Researcher: This site combines greasy side chains on helices with a strand whose polar backbone needs hydrogen-bond partners, so a binder has to cover the first without leaving the second unsatisfied. The target is a putative reverse transcriptase-like protein from a viral metagenome, and we start from an 88-residue minibinder.

Target: MIIYVDSSLREACYVPSGQEPTITPYPEPVTVNVGEYKAVILALEWAENRQLEEVEFLTDSQLVINQVSGKWQCKKAHLLPYRDKVRDILLRVSFIPNYTWSLDWIERGRNLAGKVLE

Starting binder: MLLYYDYDKKNGKLKKPYESPDPKEGQKYRVIVIIYGDGLSIRNKMEEGKNFEEALEILEEAIEEAKKNLDKDSRVQFFIVPKPKEKQ

Here is the predicted structure of the unmutated complex.
């Protein structure tokens, strides 16, 4: 299963392949990077409880992937809780039996979740 | 979690493993690998050993394979865990 993930300043979107998009409005507008993190978190949590076997999460945020991996420093204090939340989820779901996952980058033009948010 | 290795590129070392309990006869074990950052990709891998000795062989092979990609990956974590009891 492929899950496309994106965010606007006002709402998160994730699109599991072959399924309807899920759009989650934010209570208040967010910054770009906070939105990217929140959308990834929502998608990861959605998949965790669905007994899936293999999921590829696609985001067009290089910042999310590189801060989570540790390739980039997370210098902004307000982003640290989101980075740590993603790391905690990824560690937790790695112990689910028969579940493999990846969090991969996709260019913006190919992100179907971005199309939904337009 | 019986065994835990953590390779961090910034430190360039494996952390010492957790002390493992004695293996149980008839218990299957899973080897779990979490790979951070190669090619803008974070992913896990999982492989089952039919016993603890086979799981250790799988772990050793996974560590040797990970060493081939240490210039690319920011961190790699390795675990051996007992396989959960399956539903009847």
């Amino acid at each position: 299963m492929i899950i496309y993930v994106d965010s606007s300043l006002r709402e998160a979107c994730y699109v599991p392949s072959g399924q309807e998009p899920t759009i989650t409005p934010y209570p208040e507008p967010v910054t770009v990077n906070v939105g990217e993190y929140k959308a990834v978190i929502l998608a990861l949590e959605w998949a965790e409880n669905r007994q899936l076997e293999e999921v590829e999460f696609l985001t067009d945020s290089q910042l999310v992937i590189n801060q989570v991996s540790g390739k980039w420093q997370c210098k902004k204090a307000h982003l640290l809780p989101y980075r740590d939340k993603v790391r905690d989820i990824l560690l937790r779901v790695s112990f689910i039996p028969n579940y493999t996952w990846s969090l991969d980058w996709i260019e913006r033009g190919r992100n179907l979740a971005g199309k939904v948010l337009e | 979690m019986l065994l835990y290795y953590d390779y961090d590129k910034k430190n360039g070392k494996l952390k010492k493993p957790y002390e493992s309990p004695d293996p149980k006869e008839g218990q299957k074990y899973r080897v779990i690998v979490i790979i951070y950052g190669d090619g803008l990709s974070i992913r896990n891998k999982m492989e089952e050993g039919k016993n603890f000795e086979e799981a250790l062989e799988i772990l050793e092979e996974a560590i040797e394979e990970a060493k081939k990609n240490l210039d690319k990956d920011s961190r790699v974590q390795f675990f051996i865990v007992p396989k959960p009891k399956e539903k009847q």

Modeller: Every structure and outcome here is computed, with no measured affinity behind it. Each design changes the binder and is compared with the incumbent, the best so far.

Researcher: Is binding impaired by I42M+S74E?

Modeller: Yes, severely, in the prediction. The binder's strand residue Ile42 nestles among the target's Ile65, Val68, Ser69, Trp101 and Leu103. Methionine keeps the backbone hydrogen bonding to Leu103 but loses the packing against it and Ile65, so a branched chain may fit better. Glu74 also gives up a faint loop contact, and the two effects can't be separated.

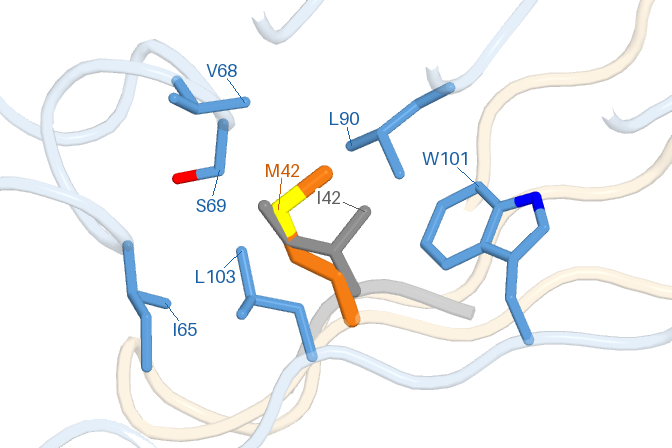
I42M, with the old side chain gray, the new one orange, and target residues including Ile65, Val68 and Leu103 blue. Only one of the repeated predictions is pictured each time, with dashes for its possible hydrogen bonds; the text follows the consensus of the predictions, so the two can differ.

Researcher: Imagine a binder differing from the incumbent only by I34D+N44M+F79I. How would its affinity compare?

Modeller: Far lower predicted affinity, with no reliable pose. The binder's Ile34 and Phe79 cover a hydrophobic patch around the target's Leu91, while binder Asn44 hydrogen-bonds to the backbone of target Tyr99 and Trp101. Putting a charge on that patch and removing the amide could both be costly.

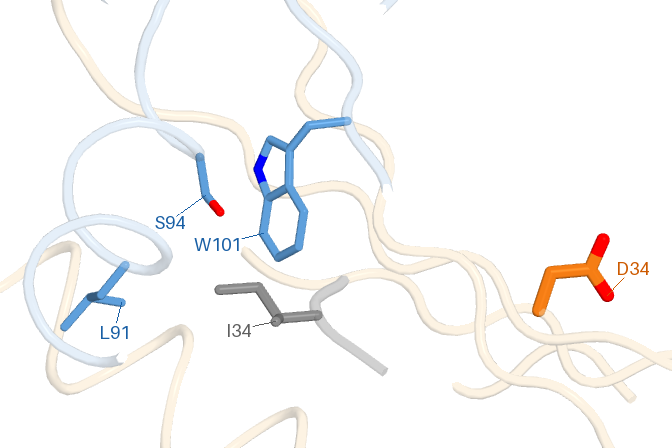
I34D laid onto the earlier pose, beside target Leu91, Ser94 and Trp101.

Researcher: True or false: Y36T+L40N+N44L strengthens binding.

Modeller: False; modelled binding gets much weaker, and the binder finds no convincing placement. The changes shrink the side chain facing target Ser69, make the one against target Gln62 and Trp105 polar, and replace the binder's Asn44 with a residue whose side chain cannot hydrogen-bond. None is tested alone here.

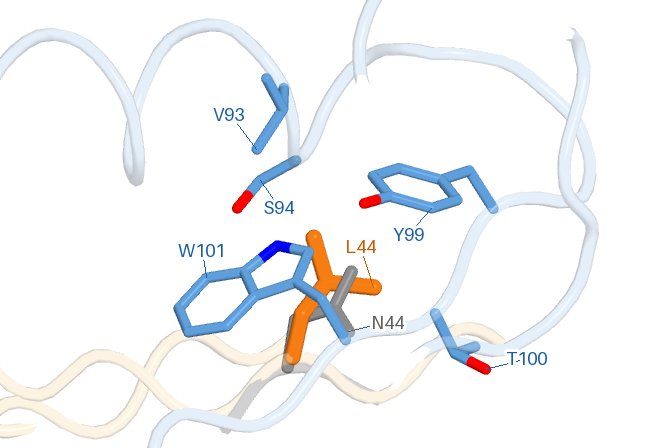
N44L superimposed on the earlier pose, near target Tyr99, Thr100 and Trp101.

Researcher: What's the binding outcome of I32L+S41Y+N44V?

Modeller: A large predicted reduction, again without a dependable pose. In the incumbent, Ile32 rests on the target's Ser94 and Phe95, and Ser41 hydrogen-bonds to the target's Asp104. Valine removes the amide at 44, but bulky Tyr41 or the reshaped Leu32 could also contribute.

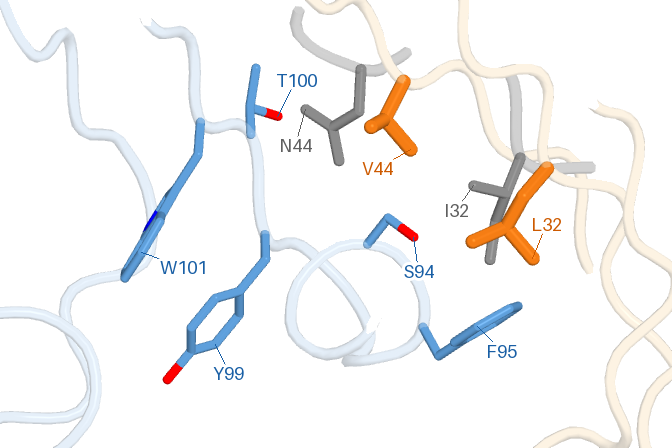
N44V and I32L, with target Ser94, Phe95, Tyr99 and Trp101.

Researcher: After S74W, does the binder bind more or less avidly?

Modeller: Much less avidly, the prediction suggests, and its placement becomes uncertain. The binder's loop residue Ser74 only grazes target Ser69, Gly70 and Lys71. So little contact doesn't explain the loss, though tryptophan may crowd this edge or disturb the loop.

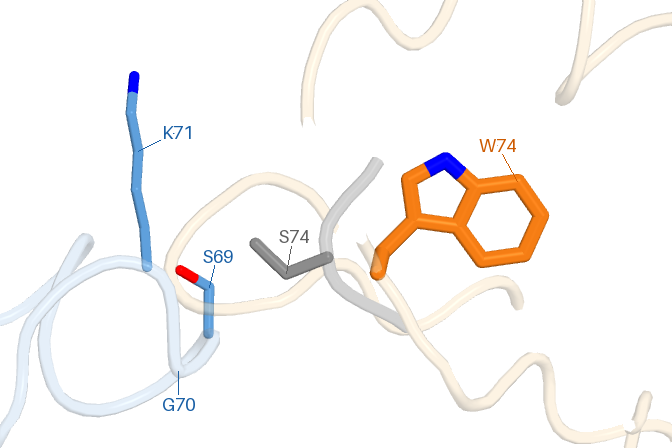
S74W overlaid on the earlier pose, by target Ser69, Gly70 and Lys71.

Researcher: Should I34L+N44D be avoided?

Modeller: Yes, predicted binding drops sharply, leaving no trustworthy pose. Both changes look mild, but aspartate cannot donate a hydrogen bond to the target's backbone carbonyls as asparagine can. Leucine also shifts the branch point of the side chain lying against target Leu91 and Trp101. Either might be responsible.

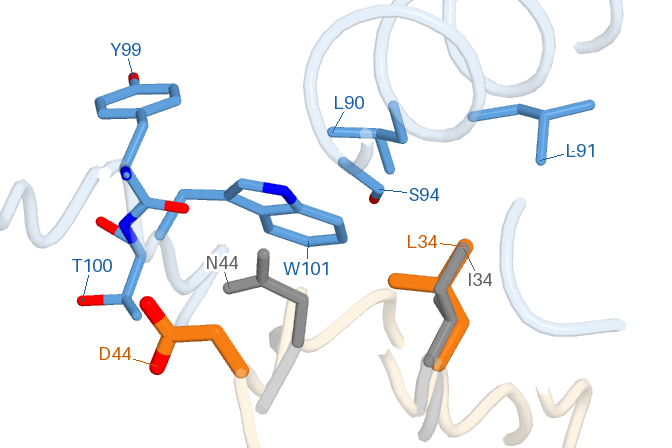
N44D and I34L laid onto the earlier pose, with target Leu91, Tyr99 and Trp101.

Researcher: Is binding impaired by Y36F?

Modeller: Yes, the modelled impairment is large. This binder strand position loses only a hydroxyl, and phenylalanine leans on the target's Ser69 just as tyrosine does. The contacts leave the drop unexplained.

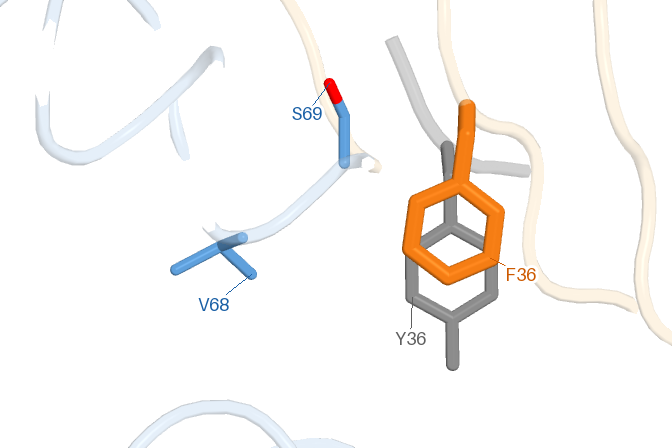
Y36F beside target Val68 and Ser69.

Researcher: Suppose the only difference is L40N+G49A. How would affinity compare?

Modeller: Higher predicted affinity, making this the incumbent. In the binder's loop, Asn40 keeps leucine's backbone bond and packing with target Trp105 but leaves target Gln62. Ala49 has no lasting target contact, though it could stiffen its strand. A salt bridge also appears between binder Asp73 and target Lys71. Neither change can take sole credit.

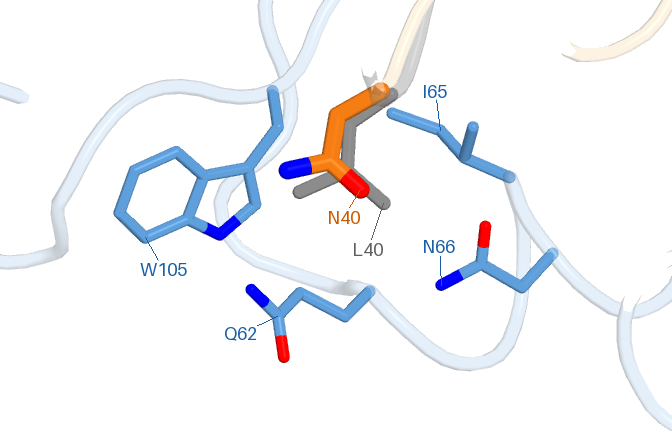
L40N with target Gln62, Ile65, Asn66 and Trp105.

Researcher: True or false: Y36F+F79R strengthens binding.

Modeller: False; it is predicted to weaken. The binder's Phe36 now touches target Val68 as well as Ser69. Arg79, however, only brushes target Leu91, where phenylalanine covers both Leu91 and Phe95. A charged chain probably suits that greasy surface poorly, although Y36F already fares badly alone.

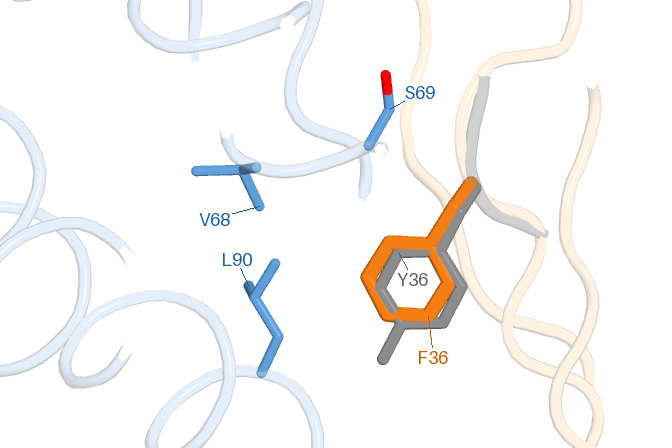
Y36F with target Val68, Ser69 and Leu90.

Researcher: What does Y36W do to binding?

Modeller: It gives a predicted improvement and becomes the incumbent. Tyrosine rests on the target's Ser69, whereas tryptophan lies against its Val68, Arg87 and Leu90. The larger ring seems to bridge helical surface that the smaller ones don't span. That apparently outweighs lost hydrogen bonds from binder Gly37 to target Lys71 and from binder Asn44 to target Tyr99.

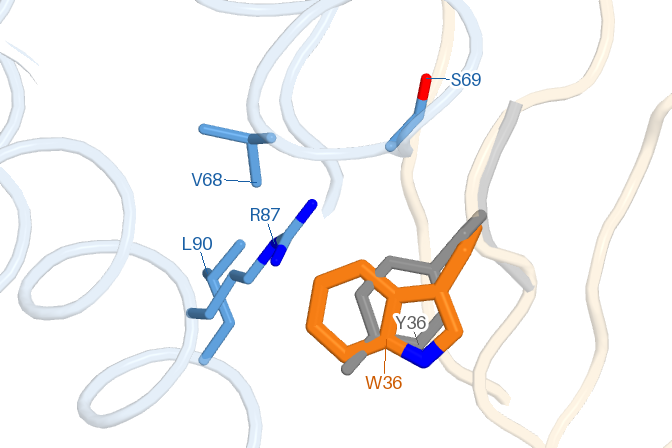
Y36W among target Val68, Ser69, Arg87 and Leu90.

Researcher: After N44Q+M46I+F79Y, is binding more or less avid?

Modeller: Less avid, by the prediction. The binder's Gln44 keeps an amide and still bonds to target Trp101, but trades contact with Thr100 for Ser94. Binder Ile46 leaves the target's Pro97 and Asn98 for Thr100, while Tyr79 retains phenylalanine's contacts. Binder Ile34 also slips off target Leu91, suggesting a subtly poorer fit.

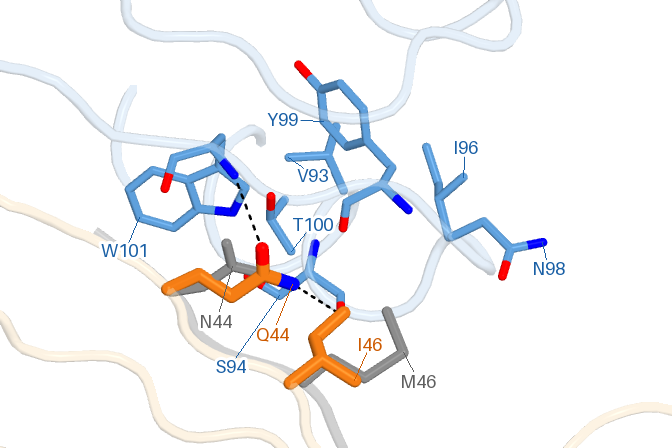
N44Q and M46I near target Ser94, Asn98, Thr100 and Trp101.

Researcher: Is M46L+E48K one to avoid?

Modeller: Yes, computed binding falls steeply and no clear pose emerges. The binder's Met46 lies on the target loop at Pro97 and Asn98, and its Glu48 just skims Asn98. Branched leucine may follow that loop less well than flexible methionine, but the charge reversal could matter too.

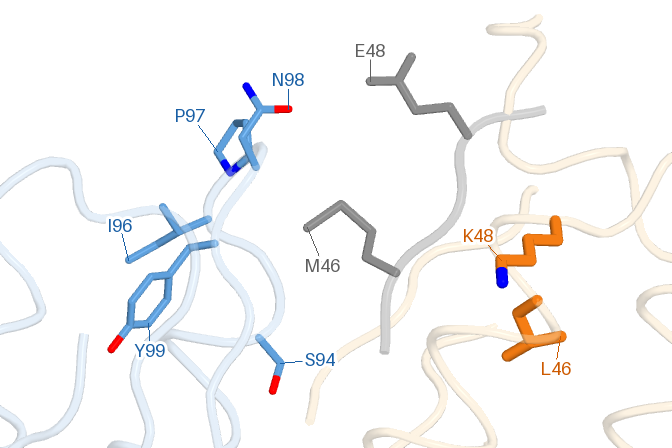
M46L and E48K superimposed on the earlier pose, near target Pro97 and Asn98.

Researcher: Is binding impaired by R30Y+F52Y+D73E?

Modeller: Not at all; it's predicted to be enhanced, and this design becomes the incumbent. The binder's Tyr30 gives up arginine's hydrogen bond to the backbone of target Phe95 but stays on Pro97, a good partner for an aromatic ring. Binder Glu73 still touches target Lys71, without the salt bridge, and Tyr52 makes no steady target contact. Binder Met46 gains packing on Phe95, which may help, but no single change is isolated.

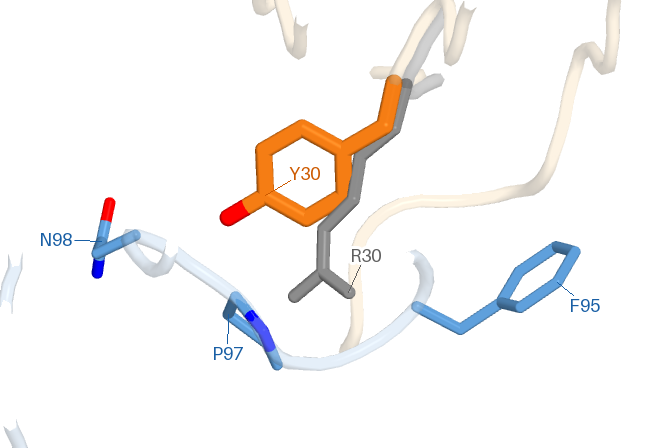
R30Y beside target Phe95, Pro97 and Asn98.

Researcher: Imagine the incumbent with only F79Y. How would its affinity compare?

Modeller: Comparable predicted affinity, so the incumbent stays. Either ring on this binder strand covers target Leu91 and Phe95, and the hydroxyl seems tolerated. That points toward N44Q or M46I as the trouble in the earlier combination.

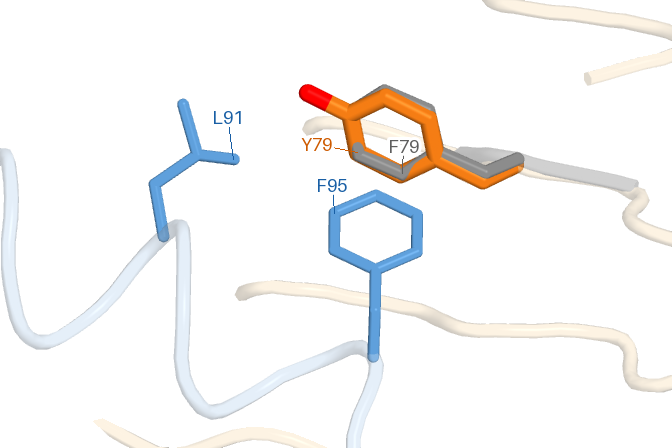
F79Y against target Leu91 and Phe95.

Researcher: True or false: N40H+R43Y+M46I strengthens binding.

Modeller: False; predicted binding is far weaker. The binder's His40 and Tyr43 preserve the contacts with target Trp105 and Ser102, respectively. Binder Ile46, though, merely skirts the region where methionine packs against target Phe95 and Pro97, and binder Asn44 loses target Thr100. Position 46 is the likeliest cause, though not a proven one.

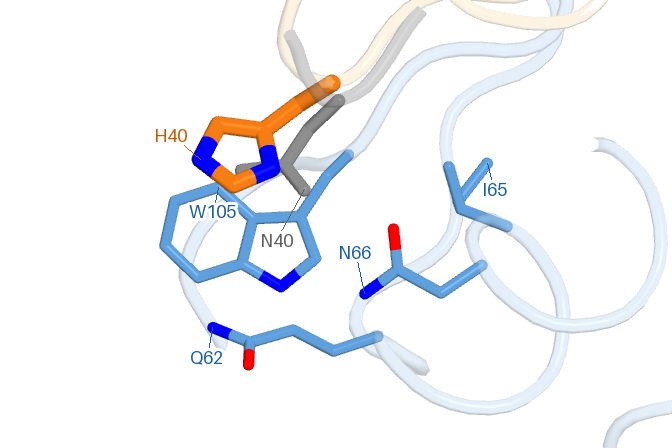
N40H with target Gln62, Ile65, Asn66 and Trp105.

Researcher: What's the binding outcome of W36Y+I42E+N44Y?

Modeller: A large modelled reduction, with no credible pose. This undoes the tryptophan gain, puts a carboxylate where binder Ile42 meets target Val68 and Trp101, and swaps the small amide at 44 for a bulky ring. Each is a plausible liability.

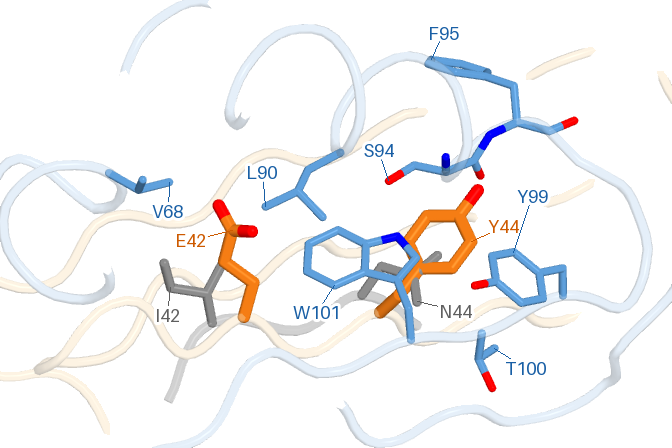
I42E and N44Y overlaid on the earlier pose, with target Val68, Thr100 and Trp101.

Researcher: Does the binder hold on more or less avidly after I34S+G37Y+S41I?

Modeller: Far less avidly in the prediction, which settles on no pose. Serine offers little to cover target Leu91 and Trp101, and isoleucine lacks the hydroxyl that bonds to target Asp104. Tyrosine also adds bulk where binder Gly37 passes close to target Ser69 and Lys71. The blame could be shared.

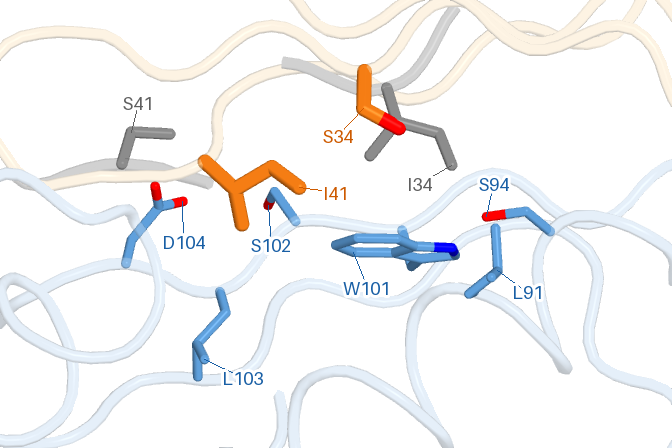
S41I and I34S with target Leu91, Trp101 and Asp104.

Researcher: Should V81M be avoided?

Modeller: Yes, predicted binding drops. Both side chains on this binder strand touch target Phe95, so the contacts don't say why. Compact, branched valine may simply suit the strand and the space better.

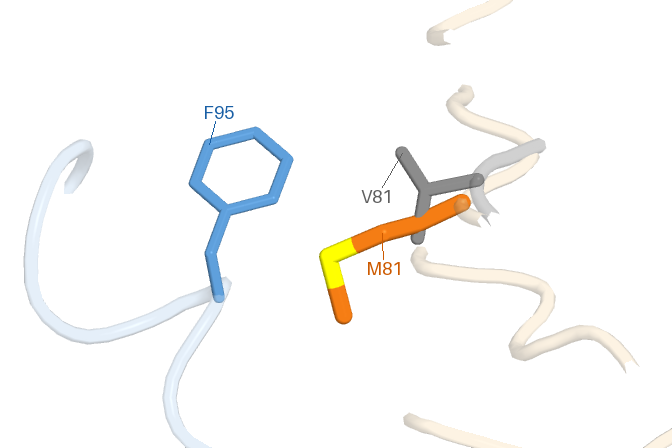
V81M beside target Phe95.

Researcher: Is binding impaired by G37D+D71E?

Modeller: Yes, it's computed to be impaired. The binder's Asp71 forms a salt bridge with the target's Lys71, which the longer glutamate fails to keep. That lysine also loses its contacts with binder Gly39 and Glu73, while binder Asp37 remains as peripheral as glycine. Placement seems to matter more here than added negative charge.

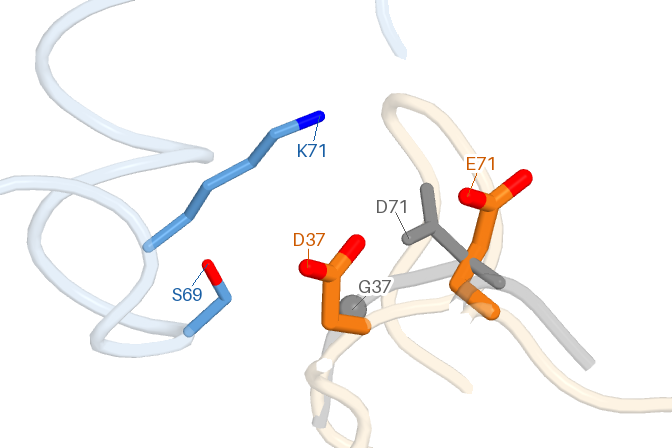
G37D and D71E near target Ser69 and Lys71.

Researcher: Which design is best overall?

Modeller: The one carrying L40N+G49A, Y36W and R30Y+F52Y+D73E. It is predicted to bind far better than the start, with a confidently modelled interface.

Final binder: MLLYYDYDKKNGKLKKPYESPDPKEGQKYYVIVIIWGDGNSIRNKMEEAKNYEEALEILEEAIEEAKKNLDKESRVQFFIVPKPKEKQ

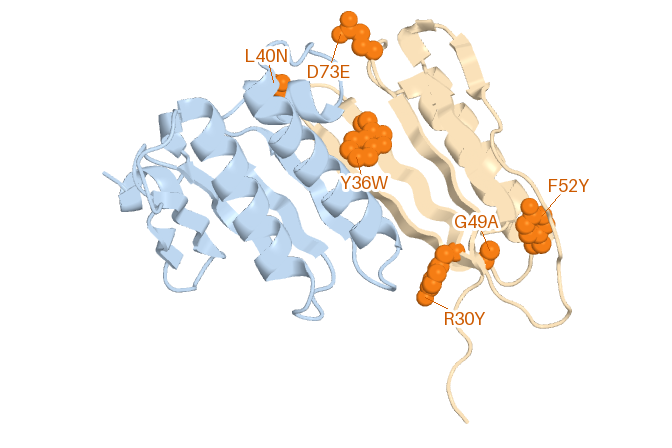
The final complex, with the target pale blue, the binder pale orange, and side chains that differ from the start as orange spheres.

Researcher: So what does this target want from a binder?

Modeller: The predictions favor a binder that pairs its backbone with the target's Trp101, Leu103 and Trp105 through positions 44, 42 and 40. Along that stretch they favor branched, hydrophobic Ile42, a Ser41 hydroxyl for target Asp104, and the short amide of Asn44. Every design replacing Asn44 loses ground, though always with other changes present.

On the helical surface, they favor the binder's large Trp36 ring, the one gain traced to a single change. The binder's Ile32, Ile34, Val81 and either phenylalanine or tyrosine at 79 cover the patch around target Leu91 and Phe95. At the edges, binder Met46 and Tyr30 meet target Pro97, and binder Asp71 pairs with target Lys71.

They disfavor phenylalanine at 36, tryptophan at 74 and methionine at 81. Less certainly, because these changes come in groups, they disfavor charges at 34, 42 or 79, branching at 46 and a longer acid at 71.